Mutations in a nanobody designed against a Leptospira KTSC domain protein

Target, the Leptospira KTSC domain protein (possibly one domain of it): MLIKTEFSAVDRTLERHFVTSPLIKAIGYDTETRTLEIEFHTDEILTYREISFDVYVTFMAAPSKAEFWQLYIK

Starting nanobody, numbered sequentially like the target: QVQLQESGGGLVQAGGSLRLSCAASAADFSLYPMGWYRQAPGKERAAAAAALNNGETLAADSVKGRFTISRDNAKNTVYLQMNSLKPEDTAVYYCAAIDRRRPGLLYWGQGTQVTVSS

Structure prediction before any mutation:
Amino acid sequence: MLIKTEFSAVDRTLERHFVTSPLIKAIGYDTETRTLEIEFHTDEILTYREISFDVYVTFMAAPSKAEFWQLYIK
Amino acid sequence: QVQLQESGGGLVQAGGSLRLSCAASAADFSLYPMGWYRQAPGKERAAAAAALNNGETLAADSVKGRFTISRDNAKNTVYLQMNSLKPEDTAVYYCAAIDRRRPGLLYWGQGTQVTVSS
């Protein structure tokens, strides 16, 4: 399910996908800038650069988004 | 071990459509996120689209609205429907299976050439 939740702080429209996680509310990715955005249930948004598409796909497919974030992104 | 074979490439006029297929030989095909990547002349291989094992799809911004990825788990096959083709879509297109347990590890097909003439 694709849900557009909010614009990023850098004046770009980046669609974030809602996910099922106790920590993470939504995840978005910009293929042109290779930028990953993570929206937490606290409404904090963290931005990670130089993230490959396959890492983003793996993140979206992970059984635990929180665990994947801790091990491979953070 | 995953083996992948792409088909459906060819020469097409700008504005046209083409459908690529990727047949997979894999135990547990339904568990692999699948992707299509492309490599244009003189450029690095770039992502185009992915189909997650849960039915969700992801697309690169450059192809959103024009390319649609789909998968048929019963046939161990993933497809890329390419519409409104442009000369800049000319590339070798690669099917990939993504190993969720080893981030950064992809299994690749040999590629199929797509050439879009103006």

All structures are computed, and every gain, loss or retention of binding is a prediction, not a measurement.

Following I98→L + R100→N in CDR3, the nanobody is predicted to bind about as well as the parent sequence, here the starting design. L98 keeps the contact with target V57 and adds target D54. The shorter N100 still rests against target A61 but loses the arginine's hydrogen bond to its backbone. Gains and losses may cancel, and the parent sequence is kept.

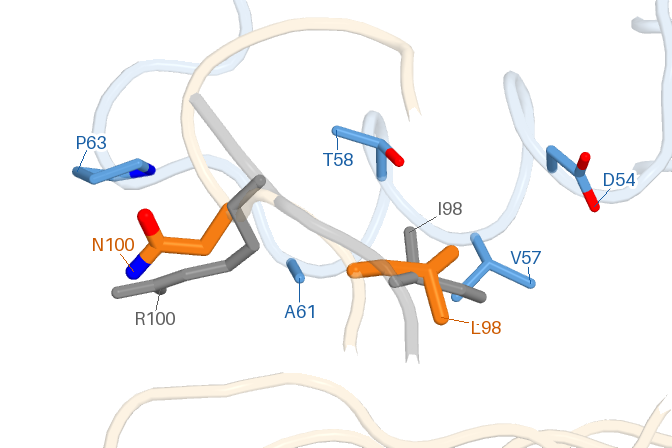
I98→L + R100→N near target D54, V57 and A61, with old side chains gray, new ones orange and target residues blue. Here and below, any dashes link polar atoms that lie close in one sampled model; the text follows the consensus of the predictions, so the two can differ.

Put simply, L52→N + L58→K + I98→K is expected to make the nanobody bind far less tightly. No reliable complex emerges. In the parent sequence, L52 in CDR2 touches target M60, L58 in the same loop lies against target F53, Y56 and V57, and I98 meets target V57. Polar and charged groups probably suit this largely nonpolar surface poorly. All three mutations are discarded.

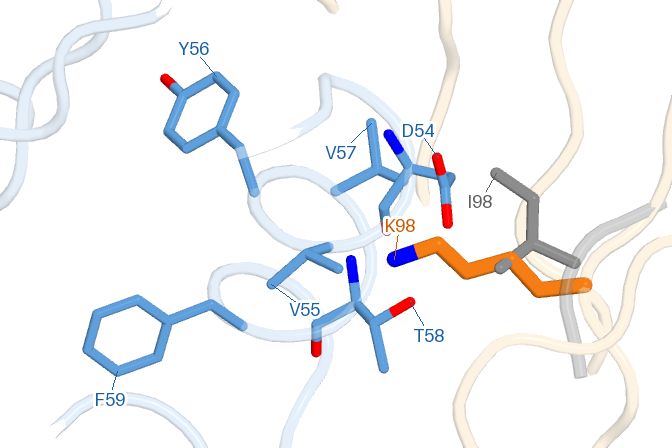
I98→K near target D54, V57 and T58, with the candidate laid onto the parent's pose.

The short version for A50→L + N53→M, both in CDR2, is that binding is likely worse. The small A50 sits against target F53 and V57, while the nanobody's N53 only grazes target A61. Leucine may be too bulky for position 50, but the placement of this candidate is too uncertain to confirm that. The pair is dropped.

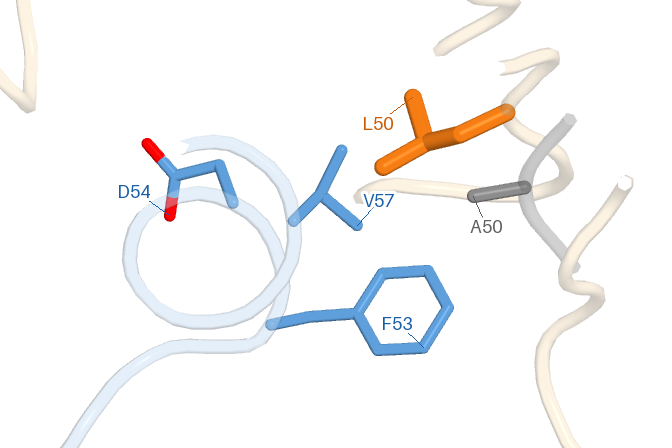
A50→L beside target F53, D54 and V57.

The pair L52→V + R100→M improves predicted affinity. V52 keeps target M60 and adds target A61. M100 gives up the hydrogen bond but lies along both target T58 and A61, although the nanobody's L58 loses target F53. Broader nonpolar contact around target A61 plausibly explains the gain, which cannot be assigned to either mutation alone. This candidate becomes the parent sequence.

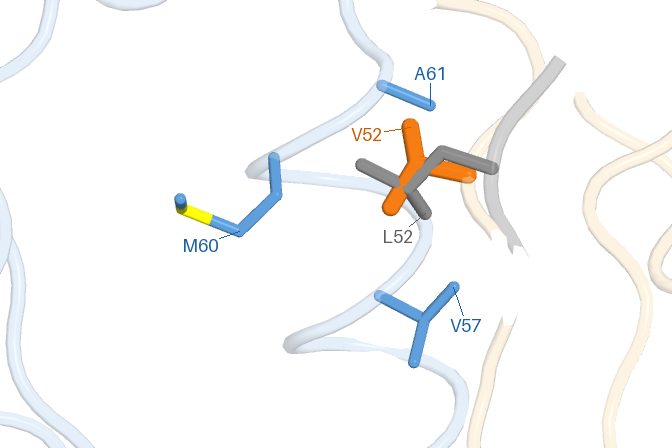
L52→V beside target V57, M60 and A61.

For L58→G + I98→V, the prediction is much weaker binding. Glycine removes a side chain that now covers target Y56, V57 and M60, and valine shortens one that reaches target D54 and V57. No dependable pose is obtained, perhaps because too little remains to cover target V57. Neither mutation is kept.

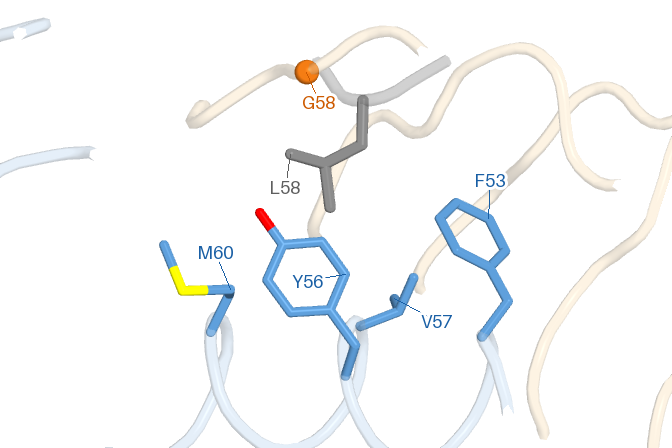
L58→G beside target F53, Y56, V57 and M60.

Candidate A50→S + L58→N + L106→I behaves in the model as a severely compromised binder. It cannot be placed with confidence. The CDR2 mutations put polar groups where the parent sequence meets target F53, Y56, V57 and M60, which probably disfavors burial. The third reshapes a CDR3 side chain that touches target D54. The parent sequence stands.

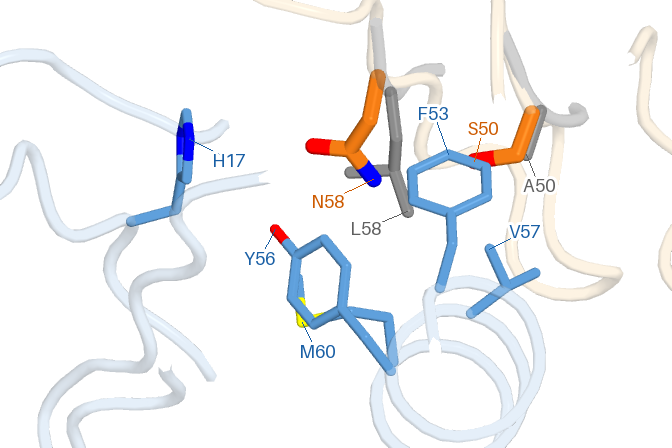
L58→N + A50→S near target F53, Y56 and V57, with the candidate laid onto the parent's pose.

Following I98→R + R101→I, the target is predicted to be bound far more weakly, and no credible complex forms. R101 only brushes target Y72, whereas I98 lies against target D54 and V57. Placing a large charged group beside that valine is the likelier cause, despite the neighboring aspartate. The candidate is set aside.

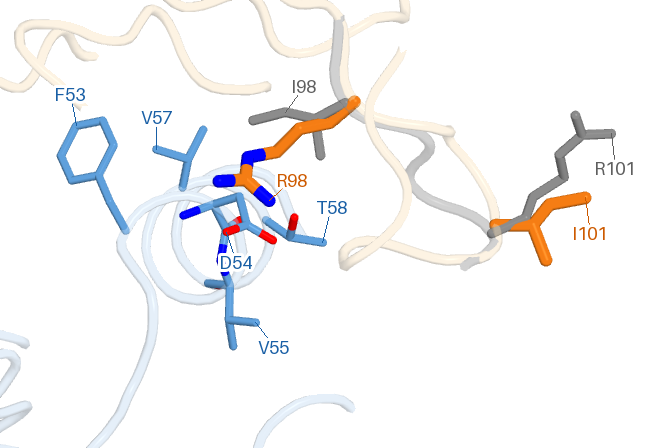
I98→R + R101→I with target D54, V57 and T58, the candidate laid onto the parent's pose.

On its own, I98→M is expected to make the nanobody bind more tightly. Methionine touches the same target residues as isoleucine, D54 and V57, and M100 now also reaches target A62. Meanwhile, the nanobody's L58 loses target M60, and its D61 loses a backbone hydrogen bond to target T31. A flexible, unbranched side chain may let CDR3 settle better against the helix. M98 enters the parent sequence.

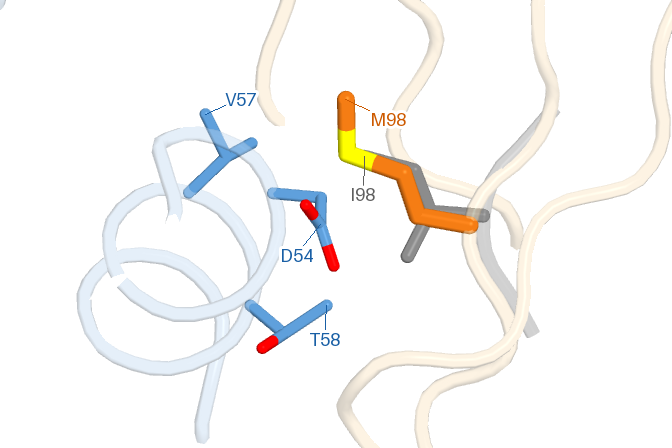
I98→M beside target D54, V57 and T58.

In short, V52→T + R101→Y + R102→P likely gives better binding. T52, similar in shape to valine, keeps target M60 and A61. Y101 and P102 both pack against target Y72, which the arginines touched faintly at most, and their rings are plausible partners for an aromatic side chain. Elsewhere, the nanobody's N54 forms a hydrogen bond to the backbone of target A61, L58 regains target M60, and M98 adds target T58. All three mutations are carried forward, with their separate contributions unresolved.

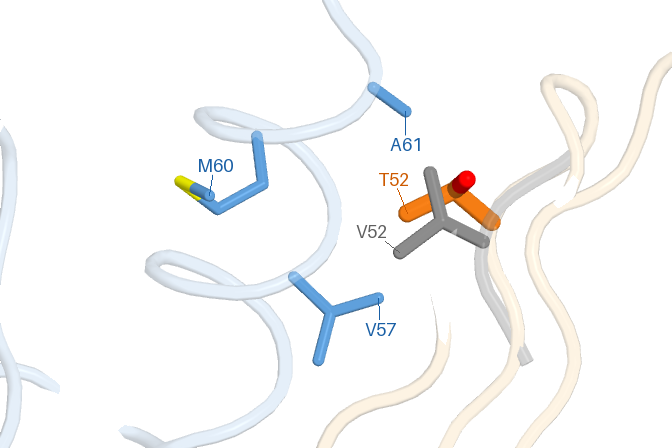
V52→T beside target V57, M60 and A61.

The combination T52→R + D99→T sharply weakens predicted affinity. R52 still touches target M60 and A61, and position 99 only skims target T58 before and after. However, the three neighboring contacts just gained by N54, L58 and M98 of the nanobody disappear. The bulky arginine may disturb the fit around it. The parent sequence is unchanged.

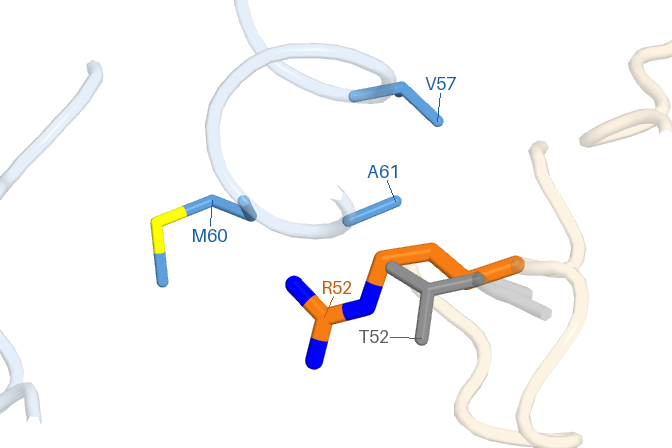
T52→R beside target V57, M60 and A61.

For P33→L + M98→S, binding is computed to be far weaker than that of the parent sequence. In CDR1, leucine reaches target D54 and V57, where proline made only glancing contact with the helix. S98 keeps target D54 but loses target V57 and T58. T52 also loses target M60, and N54 loses its hydrogen bond. New contacts from Y101 and P103 apparently do not compensate, and the pair is discarded.

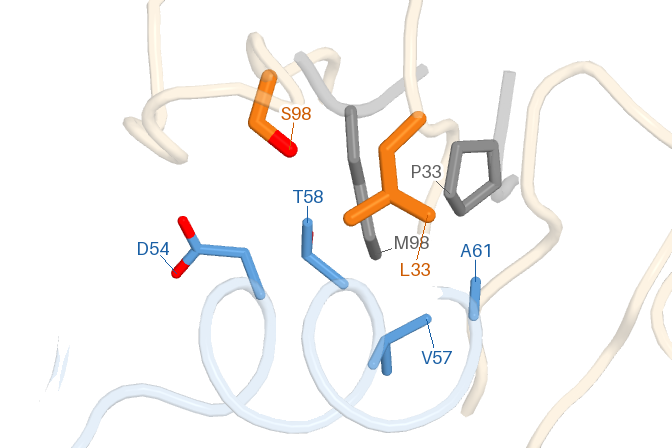
M98→S + P33→L near target D54, V57, T58 and A61.

Candidate P33→N + Y101→R is modelled as a weaker binder. N33 gains contact with target V57, but R101 has no stable partner in place of the tyrosine's contact with target Y72. The contacts of T52 with target M60 and M98 with target T58 also go, along with the N54 hydrogen bond. The result is consistent with a useful role for Y101, and the parent sequence is retained.

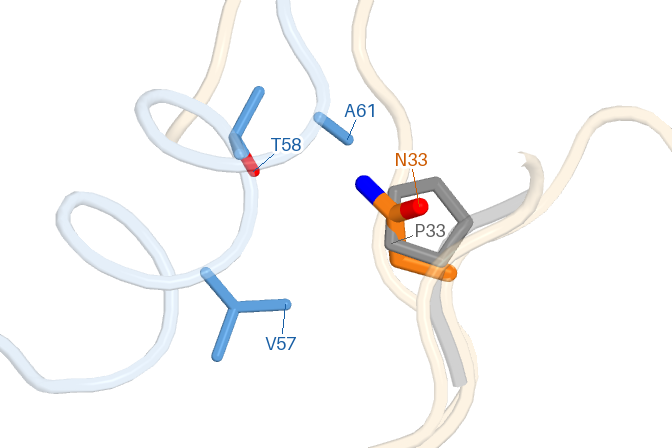
P33→N beside target V57, T58 and A61.

Following S30→D + E56→V + M100→F, predicted binding falls below that of the parent sequence. Position 30 in CDR1 stays clear of the target, position 56 in CDR2 still only grazes target M60, and F100 keeps target T58, A61 and A62. These direct contacts do not explain the decline, though the N54 hydrogen bond and the contact of M98 with target T58 are lost. None of the mutations is kept.

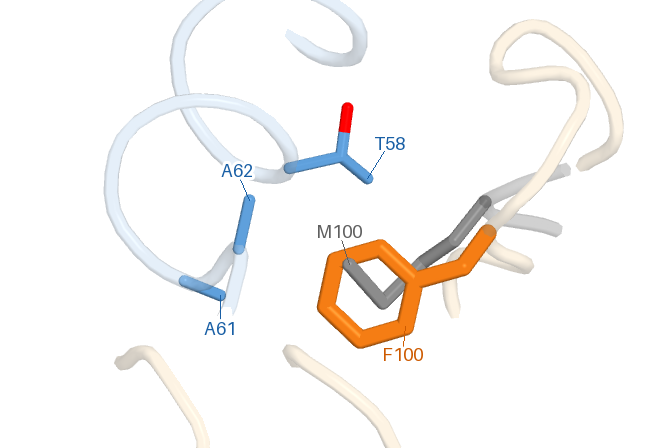
M100→F beside target T58, A61 and A62.

Put simply, M98→I + L106→A is expected to loosen binding. I98 touches the same target residues as methionine, but A106 no longer reaches target D54. The nanobody's L105 takes up contact there, while G104 loses its backbone hydrogen bond to that aspartate and N54 loses its bond to target A61. The decline agrees with the earlier preference for M98, though shortening L106 may contribute. The pair is dropped.

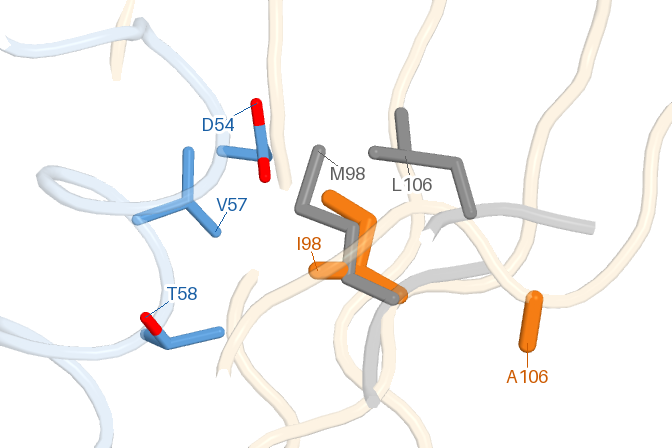
M98→I + L106→A near target D54, V57 and T58.

The outlook for M98→I + M100→L is likely much worse binding. I98 loses target T58, and L100 keeps only that residue, giving up target A61 and A62. P102 leaves target Y72, and the N54 and G104 hydrogen bonds disappear, despite some new contacts elsewhere. Branched side chains may follow this helix less closely than the two methionines, which are retained.

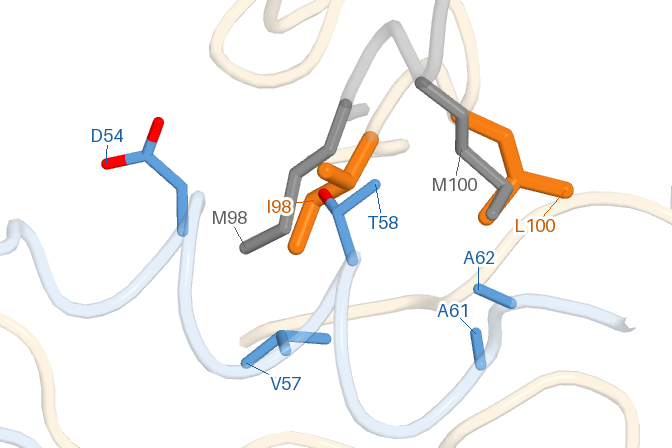
M100→L + M98→I near target D54, V57, T58, A61 and A62.

The single mutation M98→K greatly weakens predicted affinity and leaves no trustworthy pose. Lysine resembles methionine in being long and unbranched, but it brings a charge to a site bounded by target D54, V57 and T58. As with arginine earlier, the nearby aspartate does not appear to offset the cost of burying that charge. M98 stays.

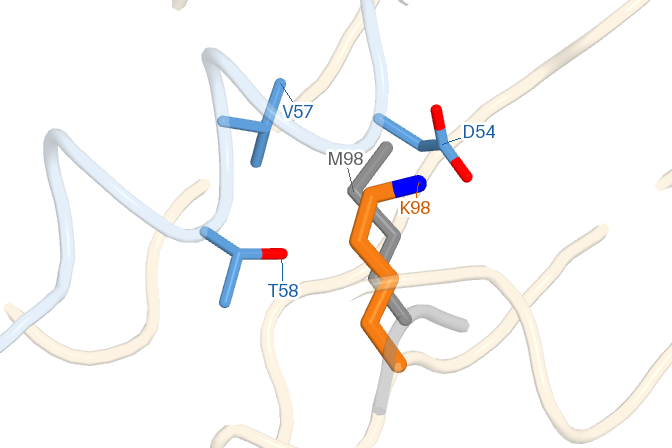
M98→K beside target D54, V57 and T58.

For M100→L + L106→V, the computed result is weaker binding. L100 keeps target T58 and A61 but not A62, and V106 still touches target D54. Framework Y37 gains a hydrogen bond to the backbone of target D54, while G104 loses its bond to that residue and M98 loses target T58. Leucine again seems to reach less far than methionine. The parent sequence is kept.

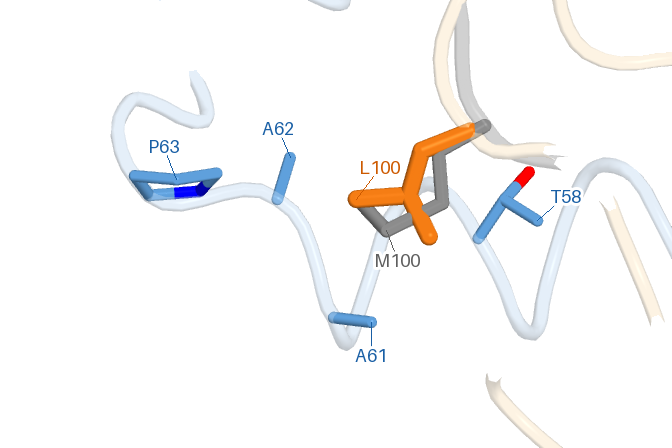
M100→L beside target T58, A61 and A62.

Candidate E56→R + L58→P behaves in the model as an improved binder. Where glutamate scarcely met target M60, R56 packs against it and donates a hydrogen bond to the backbone of target F18. P58 keeps target Y56 and trades target V57 and M60 for F53, while the hydrogen bond from the nanobody's N54 shifts from target A61 to the backbone of target M60. Arginine's reach and proline's compact nonpolar ring may both help. The pair is carried forward.

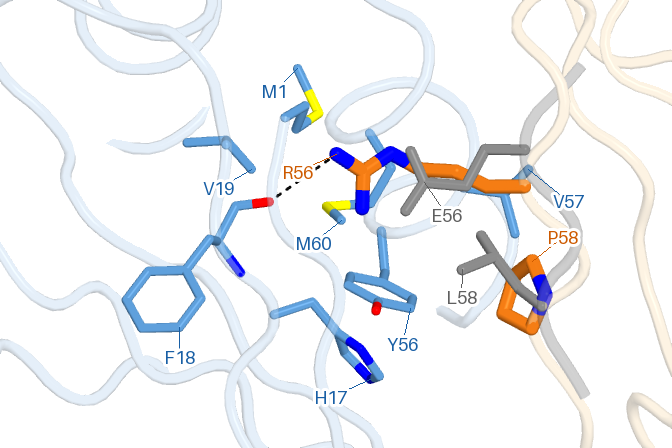
E56→R + L58→P near target F18, Y56, V57 and M60.

The best design overall carries L52→T + E56→R + L58→P + I98→M + R100→M + R101→Y + R102→P. It is predicted to bind far better than the starting nanobody, and its interface is modelled with confidence.

Final sequence: QVQLQESGGGLVQAGGSLRLSCAASAADFSLYPMGWYRQAPGKERAAAAAATNNGRTPAADSVKGRFTISRDNAKNTVYLQMNSLKPEDTAVYYCAAMDMYPPGLLYWGQGTQVTVSS

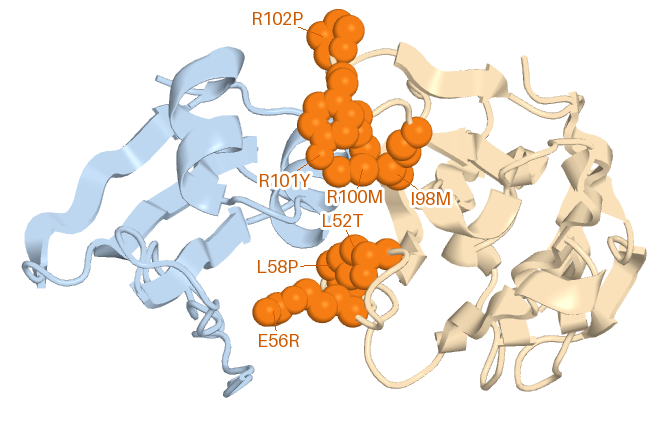
The whole final complex, with the target pale blue, the nanobody pale orange and side chains that differ from the start as orange spheres.

For this target, the predictions favor mostly nonpolar coverage of the helical surface from F53 to A62, extended to F68 and Y72. In CDR3, they favor methionine at 98 against target D54, V57 and T58, and at 100 against target T58, A61 and A62. The rings of Y101, P102 and P103 cover target Y72, with P103 also on target F68, while L106 and the G104 backbone hold target D54. Framework A47 and CDR2 residues A50 and P58 supply compact nonpolar contacts around target F53, and the modest T52 fits against target A61. The nanobody's N54 and R56 add hydrogen bonds to the target backbone at M60 and F18.

The predictions argue most directly against lysine at 98, and favor methionine there over isoleucine. With less certainty, because the mutations came in groups, they also disfavor arginine or serine at 98, leucine or phenylalanine at 100, a bulky or polar residue at 50, arginine or asparagine at 52, glycine or a polar residue at 58, replacement of P33 or Y101, and shortening of L106.